# Substitutions in a nanobody against a Sycon ciliatum kinase

The target was the putative mitogen-activated protein kinase kinase kinase 7-like protein from Sycon ciliatum.

Target sequence: MTRGVGTLRWKSPESVRGEHYNEKADIYSYGVVLWEIFTRQTPYGHLKRETDVEKAIENGHQLPIPPAMPYDYRHLVEACLRPKAANRPCFSDILHDLEVQQVNA

Starting nanobody, numbered sequentially like the target: QVQLVESGGGLVQAGGSLRLSCAASGSLSNPLMMGWYRQAPGKQRELVAAIVRNYPPSYADSVKGRFTLSRDNAKNTVYLQMNSLKPEDTAVYYCNVFAGSFYWGQGTQVTVSS

Predicted starting complex, target first:
Amino acid sequence: MTRGVGTLRWKSPESVRGEHYNEKADIYSYGVVLWEIFTRQTPYGHLKRETDVEKAIENGHQLPIPPAMPYDYRHLVEACLRPKAANRPCFSDILHDLEVQQVNA
Amino acid sequence: QVQLVESGGGLVQAGGSLRLSCAASGSLSNPLMMGWYRQAPGKQRELVAAIVRNYPPSYADSVKGRFTLSRDNAKNTVYLQMNSLKPEDTAVYYCNVFAGSFYWGQGTQVTVSS
């Protein structure tokens, strides 16, 4: 059971479909949060009905990436939001990439 | 086994201040995101303030200039200082952290009376 009202918009496709999920579902949700932090918009905010939101997530409709999003940030968002859980980075991959960015900055 | 516990909510008059705290009950290392969401009855949960690793804090437009997000790494704690509170800030406030897994607090009620 998801905790709290309104968690649907942050769920991975496999979670919405009622499939078995693992830590990669949380990676997907992190990608949605990153998108939300940058855009200041509700994920799928134009969709009022929960059934429409469920269908959008299940069908792999991408959250729109604004052109102003910095390349490294966009890359992270896109990687986390990959439809197949296996293709998403794990936590250690993300941490490593962020540490490399800090050293090169 | 990490749990987040929010505190500092309550009832306050408009124009007043509150400081919310979010403390981890276990070991929390290498957080990639720390922040606060809020949810008023019948409304969607909305982002209030967050900090993503390598990036400065971001704030919802409705709270910018009034709320300040900060953290104390030594105490594994994040804070939300809320000044100039308005009745529309009334909501349950949830702490949210990503550090390998997503962690959510159980929420703390903030009620701002006119």
């Amino acid at each position: 059971m998801t905790r709290g009202v309104g968690t649907l918009r942050w769920k991975s496709p496999e979670s919405v479909r009622g499939e078995h999920y693992n830590e990669k579902a949380d990676i997907y949700s992190y990608g949605v949060v990153l998108w939300e932090i940058f855009t200041r918009q509700t994920p799928y905010g134009h969709l009022k009905r929960e059934t429409d939101v469920e269908k959008a997530i299940e069908n792999g409709h991408q959250l729109p990436i604004p052109p102003a999003m910095p390349y490294d940030y966009r890359h992270l968002v896109e990687a986390c939001l990959r439809p197949k859980a296996a293709n998403r980075p794990c936590f250690s991959d993300i941490l490593h990439d962020l540490e490399v960015q800090q050293v090169n900055a | 086994q990490v749990q987040l516990v929010e505190s500092g909510g309550g009832l306050v008059q408009a124009g007043g201040s509150l400081r919310l705290s979010c403390a981890a009950s276990g070991s929390l290392s290498n957080p990639l995101m720390m922040g606060w969401y809020r949810q008023a009855p019948g409304k969607q949960r909305e982002l209030v303030a967050a900090i993503v690793r390598n990036y400065p804090p971001s704030y919802a437009d409705s709270v910018k200039g009034r709320f300040t997000l900060s953290r104390d790494n030594a105490k594994n704690t994040v804070y939300l200082q809320m000044n100039s509170l308005k009745p529309e800030d009334t909501a349950v406030y949830y702490c949210n952290v990503f550090a390998g897994s997503f962690y959510w607090g159980q929420g703390t009620q903030v009620t701002v009376s006119s």

Every structure and every effect on binding described here was predicted by computation, not measured.

## Round 1: p.Arg53Pro

We begin in the binder's CDR2, where proline replaced an arginine that lay against target Leu98 and formed a salt bridge with target Glu99. Benchmarked against the starting design, our first reference, the variant ranked higher for predicted binding and became the new reference.

Pro53 stayed against target Leu98 without the salt bridge. Binder Leu32 gained contact with target Leu95, while binder Met33 and Val52 left target Ile37. Perhaps the long, charged arginine suited this partly hydrophobic spot poorly.

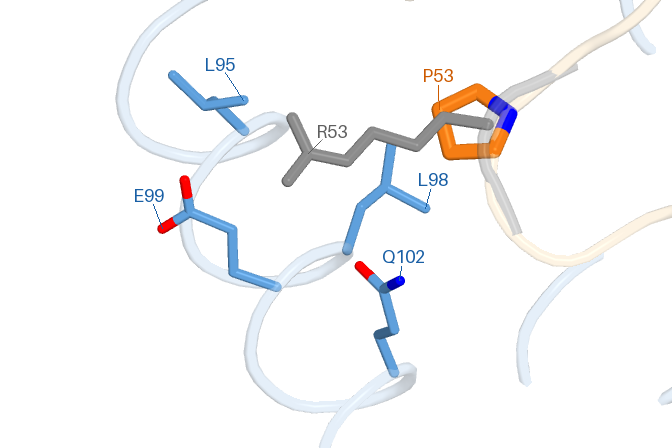
The p.Arg53Pro site, with the old side chain in gray, the new one in orange, and target Leu95, Leu98, Glu99 and Gln102 in blue. The close-ups each come from a single predicted structure, whose polar contacts are dashed; the text goes by what most predictions agree on, which may be fewer bonds.

## Round 2: p.Asn30Arg, p.Asn54Gly and p.Gly100Arg

Binder Asn30 had rested on target Leu95, and binder Asn54 had touched target Gln102 and hydrogen-bonded to the target's Leu98 backbone. Binder Gly100 had grazed target Asp26 and Phe91. The predicted annotation was affinity-neutral, so the reference stayed.

Arg30 added a salt bridge to target Glu99, Arg100 leaned on target Phe91, and Gly54 lost the hydrogen bond. Gains and losses may have cancelled, or each may have mattered little.

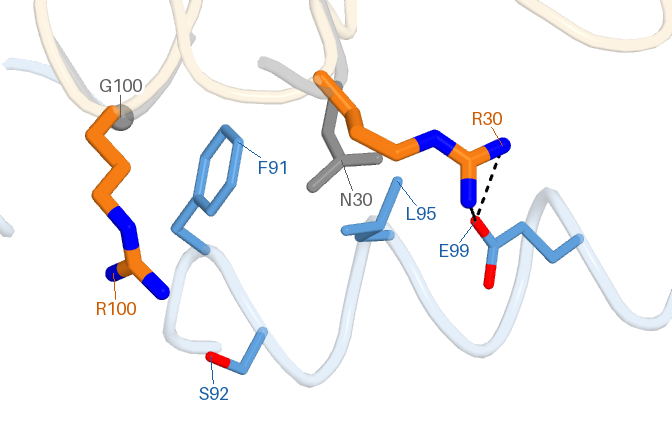
The p.Asn30Arg and p.Gly100Arg sites with target Phe91, Ser92, Leu95 and Glu99.

## Round 3: p.Ala50Ile and p.Pro53Ala

Binder Ala50 had sat against target Ile37, and binder Pro53 against target Leu98. Together, the substitutions were neutral with respect to predicted affinity and were not kept.

The larger Ile50 found no new partner, and Ala53 only brushed target Leu98 and Gln102. This suggests that the earlier gain owed more to removing arginine than to adding proline.

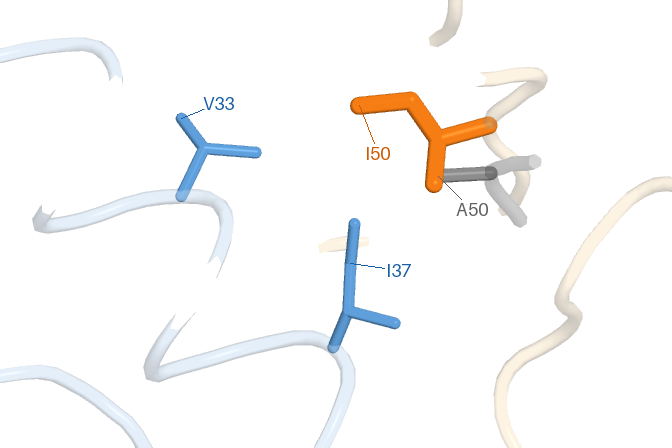
The p.Ala50Ile site beside target Val33 and Ile37.

## Round 4: p.Met33Trp and p.Gly100Trp

Tryptophan replaced both binder Met33, which touched target Val33, and binder Gly100, which skimmed target Asp26 and Phe91. Against the reference, this variant ranked lower for predicted binding and was dropped.

Notice that contact still spread: Trp33 reached target Tyr30, Val33 and Ile37, and Trp100 met target Phe91. However, binder Val52 left target Leu34, and binder Ser58 lost its hydrogen bond to the target's Ile37 backbone. Either bulky ring may have disturbed the fit.

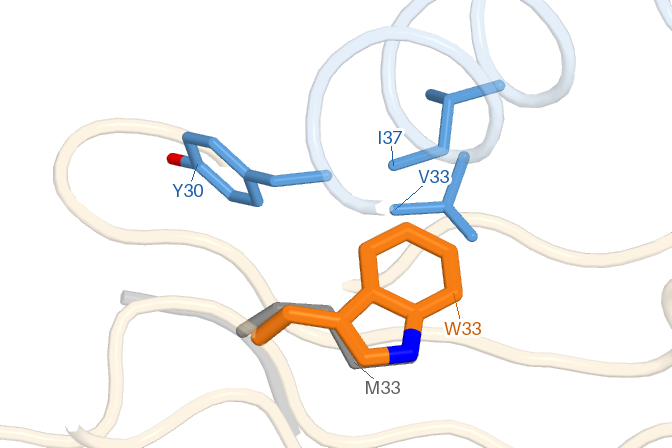
The p.Met33Trp site with target Tyr30, Val33 and Ile37.

## Round 5: p.Pro53Phe and p.Gly100Arg

Binder Pro53 had contacted target Leu98, while binder Gly100 had hardly reached the target. The computed annotation for the pair was affinity-neutral, and the reference held.

Phe53 spread across target Leu95, Leu98, Glu99 and Gln102, and Arg100 met target Phe91. Binder Asn54 and Ser58 lost hydrogen bonds to the target backbone, possibly offsetting the extra packing.

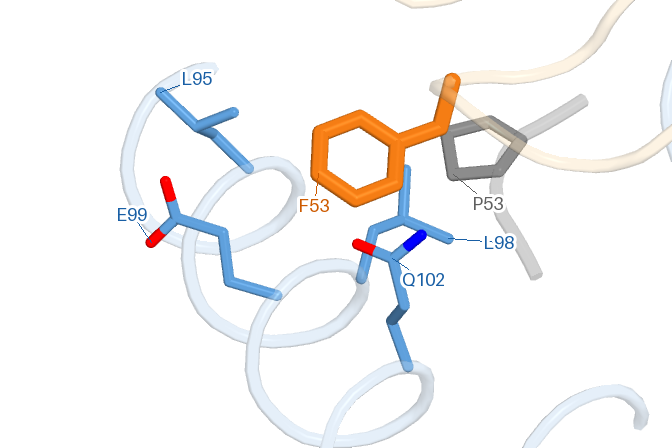
The p.Pro53Phe site with target Leu95, Leu98, Glu99 and Gln102.

## Round 6: p.Phe98Met and p.Ser101Arg

Now to CDR3. Binder Phe98 had lain against target Asp26, Ile27, Tyr30 and Phe91, and binder Ser101 had just reached that aspartate. The substitutions enhanced predicted affinity, and both entered the reference.

Met98 kept those partners except Phe91. Arg101 lay along target Glu23 and Asp26, forming a salt bridge with the latter, and binder Tyr37 gained a hydrogen bond to target Trp10. A positive charge beside an acidic patch is a plausible explanation, although neither substitution was tested alone.

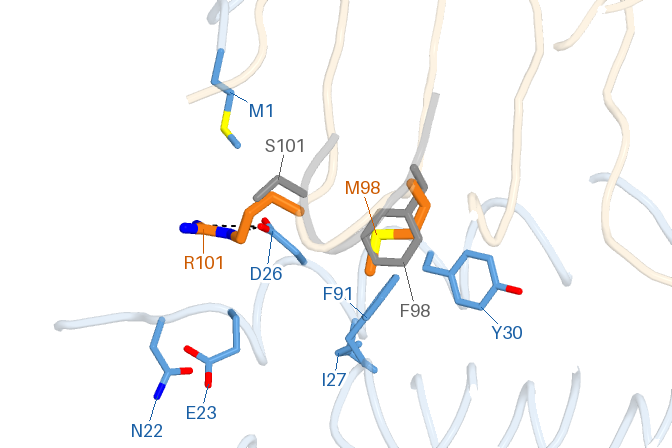
The p.Phe98Met and p.Ser101Arg sites with target Glu23, Asp26, Ile27, Tyr30 and Phe91.

## Round 7: p.Asn54Gly and p.Gly100Ser

In this reference, binder Asn54 touched target Gln102, and binder Gly100 grazed target Phe91. The variant ranked about equally for predicted binding and was set aside.

Gly54 and Ser100 made only glancing contact with those respective partners, suggesting that the asparagine had contributed little.

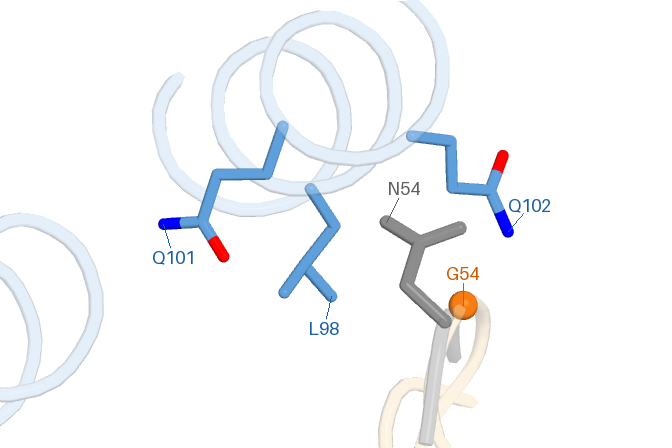
The p.Asn54Gly site near target Leu98, Gln101 and Gln102.

## Round 8: p.Met98Lys and p.Ala99Val

Binder Met98 had nestled against target Asp26, Ile27 and Tyr30, while binder Ala99 had brushed target Phe91. The predicted annotation was strongly affinity-reducing, and the pair was discarded.

Lys98 held only target Tyr30, and Val99 remained peripheral. Binder Phe102 also lost its backbone hydrogen bond to target Asp26. The likeliest cause was the cost of burying lysine's charge in a largely hydrophobic site, though the valine could have contributed.

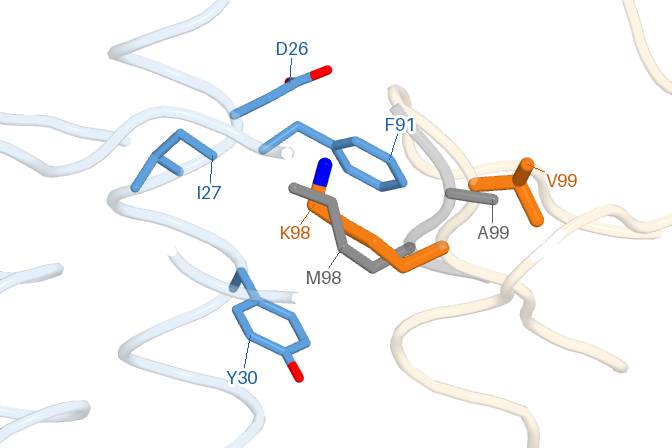
The p.Met98Lys and p.Ala99Val sites with target Asp26, Ile27, Tyr30 and Phe91.

## Round 9: p.Phe102Met

Binder Phe102 had covered target Asp26, Ser29, Tyr30 and Val33, with a backbone hydrogen bond to the aspartate. The substitution was neutral for modelled affinity, so phenylalanine stayed.

Met102 lost target Val33 but kept the other partners and the hydrogen bond. Apparently a flexible hydrophobic chain could stand in for the ring.

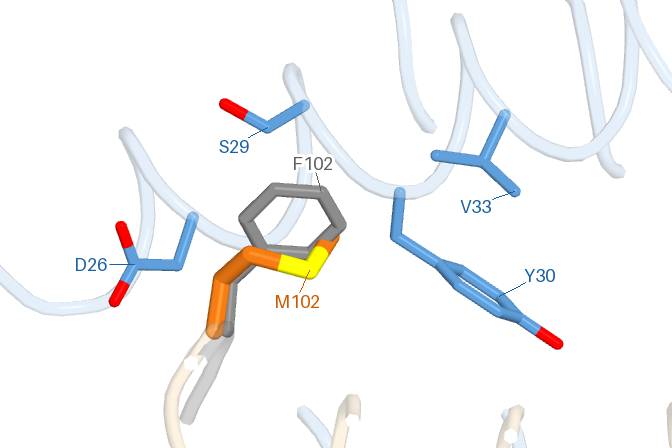
The p.Phe102Met site with target Asp26, Ser29, Tyr30 and Val33.

## Round 10: p.Tyr59Phe and p.Arg101Thr

Binder Tyr59 had lightly touched target Arg40. Binder Arg101 had lain along target Glu23 and formed the salt bridge with target Asp26. Benchmarked against the reference, the variant ranked lower for predicted binding and was not kept.

Phe59 made the same light contact, while Thr101 offered only a hydrogen bond to target Asp26. Losing arginine's charge and reach probably mattered more, although the paired change could not prove it.

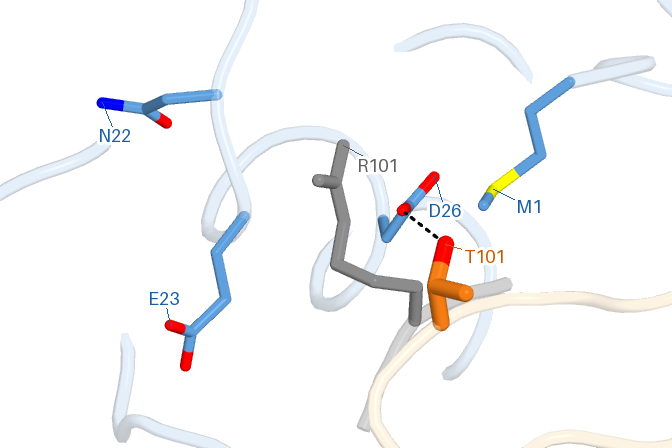
The p.Arg101Thr site with target Asn22, Glu23 and Asp26.

## Round 11: p.Leu32Tyr and p.Tyr103Asn

In CDR1, binder Leu32 had sat among target Tyr30, Phe91, Ile94 and Leu95, its backbone hydrogen-bonded to that tyrosine. Binder Tyr103 had no lasting target partner. The substitutions reduced predicted affinity and were dropped.

Tyr32 lost target Ile94, Asn103 remained unengaged, and binder Phe102 lost its hydrogen bond to target Asp26. Tyrosine may have been too large or polar for this hydrophobic cluster, though an indirect effect of Asn103 was also possible.

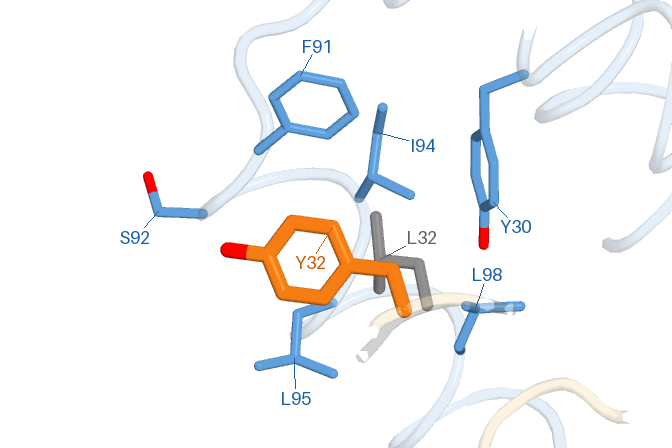
The p.Leu32Tyr site among target Tyr30, Phe91, Ile94, Leu95 and Leu98.

## Round 12: p.Leu32Asp

Here binder Leu32, in that same cluster, changed alone. The computed annotation was strongly affinity-reducing, and leucine stayed.

Asp32 kept its contact and backbone hydrogen bond with target Tyr30 but lost target Phe91, Ile94 and Leu95. Binder Phe102 again lost its hydrogen bond. A short, charged side chain presumably could neither fill this site nor shed its water cheaply.

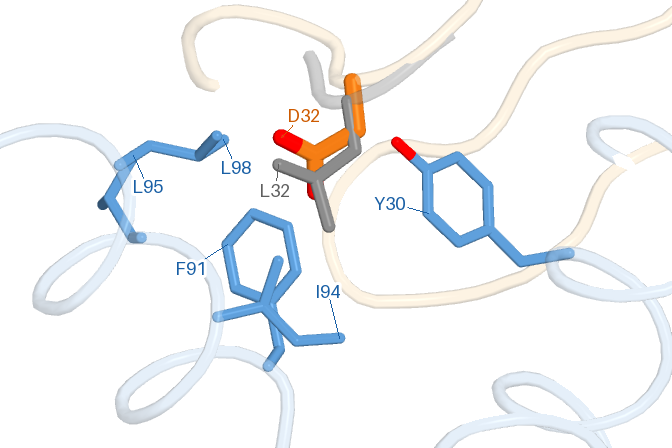
The p.Leu32Asp site among target Tyr30, Phe91, Ile94, Leu95 and Leu98.

## Round 13: p.Asn30Gly

This substitution removed the side chain of binder Asn30, which had rested on target Leu95. The variant ranked level with the reference for predicted binding and was not adopted.

Gly30 merely skimmed target Phe91 and Leu95, so the asparagine's contact appeared dispensable.

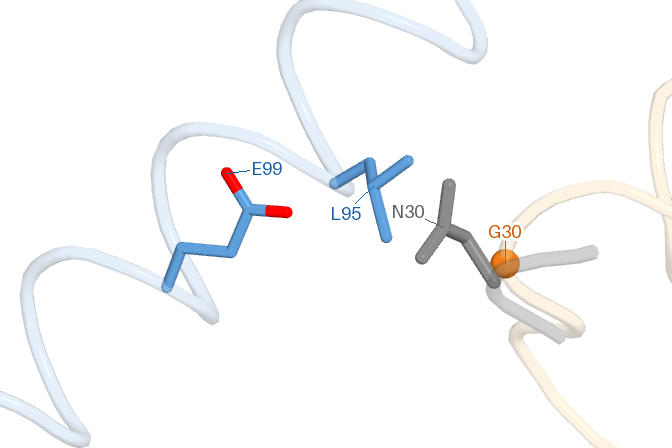
The p.Asn30Gly site near target Leu95 and Glu99.

## Round 14: p.Gly100Ile

Binder Gly100 had scarcely touched target Phe91. Substituting isoleucine was neutral with respect to predicted affinity, and glycine remained.

Ile100 did settle against that ring. Perhaps the contact lay too near the interface's edge to add much.

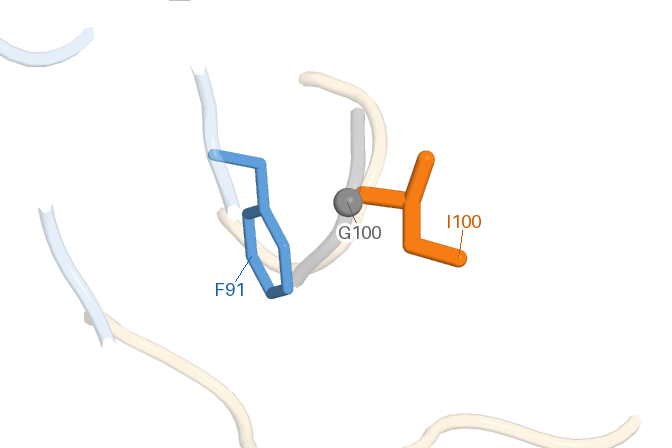
The p.Gly100Ile site beside target Phe91.

## Round 15: p.Tyr55Leu

Back in CDR2, binder Tyr55 had leaned on target Tyr73. The leucine variant ranked about equally for computed binding, leaving the reference unchanged.

Leu55 kept the same partner, suggesting that this contact needed neither an aromatic ring nor a hydroxyl from the binder.

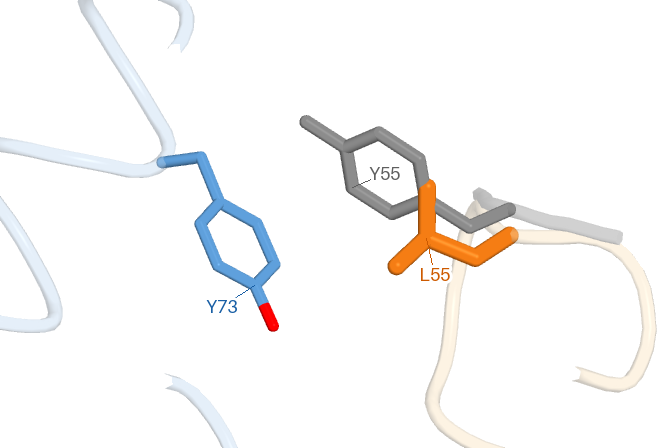
The p.Tyr55Leu site beside target Tyr73.

## Round 16: p.Asn30Gly, p.Met33Leu and p.Tyr55Met

Binder Asn30 had touched target Leu95, binder Met33 had met target Tyr30 and Val33, and binder Tyr55 had lain on target Tyr73. The predicted annotation was affinity-enhancing, and all three substitutions entered the reference.

Leu33 and Met55 kept their predecessors' partners, and Gly30 made only faint contact, so the contacts did not explain the gain. Glycine alone had been neutral, which pointed toward the other substitutions or the combination. Leucine, being less flexible than methionine, may have been cheaper to hold in place.

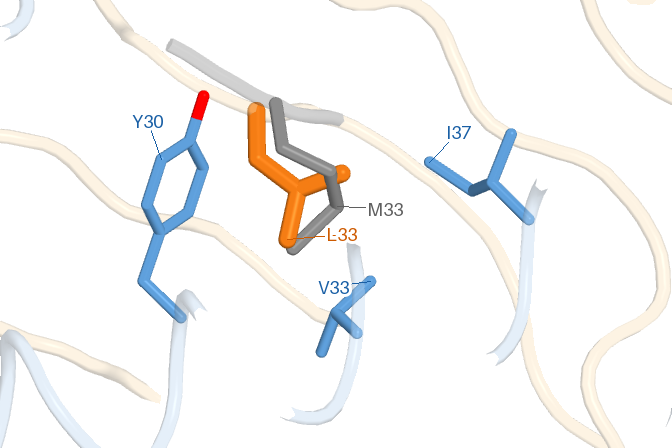
The p.Met33Leu site with target Tyr30, Val33 and Ile37.

## Round 17: p.Asn54Tyr

Binder Asn54 had hydrogen-bonded to the backbone of target Leu98. The substitution left predicted affinity essentially unchanged and was not carried forward.

Tyr54 instead lay across target Leu98, Glu99 and Gln102. As with glycine earlier, the result suggested a tolerant position.

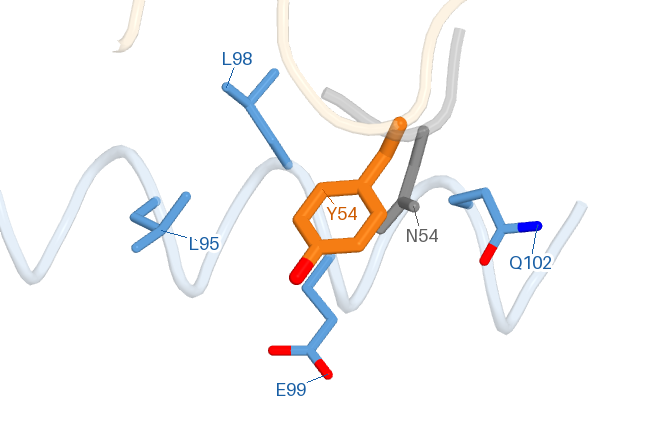
The p.Asn54Tyr site with target Leu95, Leu98, Glu99 and Gln102.

## Round 18: p.Pro57Ile and p.Phe102Met

Binder Pro57 had no consistent target contact, whereas binder Phe102 covered target Asp26, Ser29, Tyr30 and Val33. The variant ranked alongside the reference for predicted binding and was set aside.

Ile57 found no stable partner. Met102 again gave up target Val33 while preserving the backbone hydrogen bond and remaining packing, which apparently sufficed.

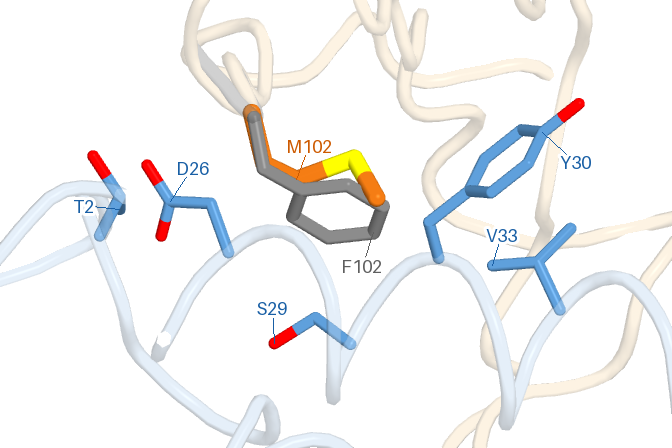
The p.Phe102Met site with target Thr2, Asp26, Ser29, Tyr30 and Val33.

## Round 19: p.Gly30Val

Binder Gly30 had only grazed target Phe91 and Leu95. The predicted annotation for valine was affinity-neutral, so glycine stayed.

Val30 restored packing against target Leu95, and binder Ser29 met target Phe91. Once again, contact from this position seemed to count for little.

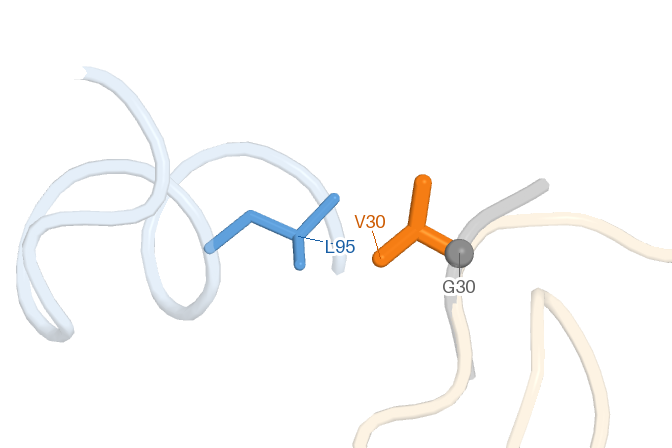
The p.Gly30Val site beside target Leu95.

## The resulting design

The best design was the reference from round 16, carrying p.Asn30Gly, p.Met33Leu, p.Arg53Pro, p.Tyr55Met, p.Phe98Met and p.Ser101Arg. It ranked far above the start for predicted binding, and its interface was modelled with confidence.

Final sequence: QVQLVESGGGLVQAGGSLRLSCAASGSLSGPLLMGWYRQAPGKQRELVAAIVPNMPPSYADSVKGRFTLSRDNAKNTVYLQMNSLKPEDTAVYYCNVMAGRFYWGQGTQVTVSS

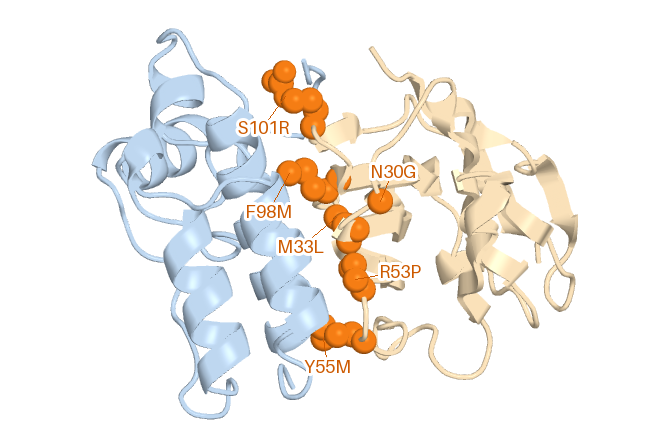
The whole final complex, with the target in pale blue, the binder in pale orange, and side chains that differ from the start as orange spheres.

## What this target wanted from a binder

So what should you take away? The predictions favored moderately sized hydrophobic side chains around target Tyr30. Binder Leu32 reached from there to target Phe91, Ile94 and Leu95, binder Leu33 to target Val33, and binder Met98 to target Ile27. Beside this core, they favored engaging target Asp26 through an arginine salt bridge from binder position 101 and a backbone hydrogen bond from position 102, where phenylalanine or methionine served. The binder's framework Tyr37 and Leu47 also contacted the region of target Trp10, Glu36 and Ile37, but were never varied.

At binder position 53, proline was favored over arginine, while alanine and phenylalanine were tolerated in combinations. Binder positions 30, 54, 55 and 100 accepted several side chains, and extra contact there brought no evident predicted gain.

The clearest thing to avoid was aspartate at binder position 32. With less certainty, because these came in pairs, the predictions also disfavored lysine at binder position 98, tyrosine at 32, tryptophans at 33 and 100, and giving up the arginine at 101.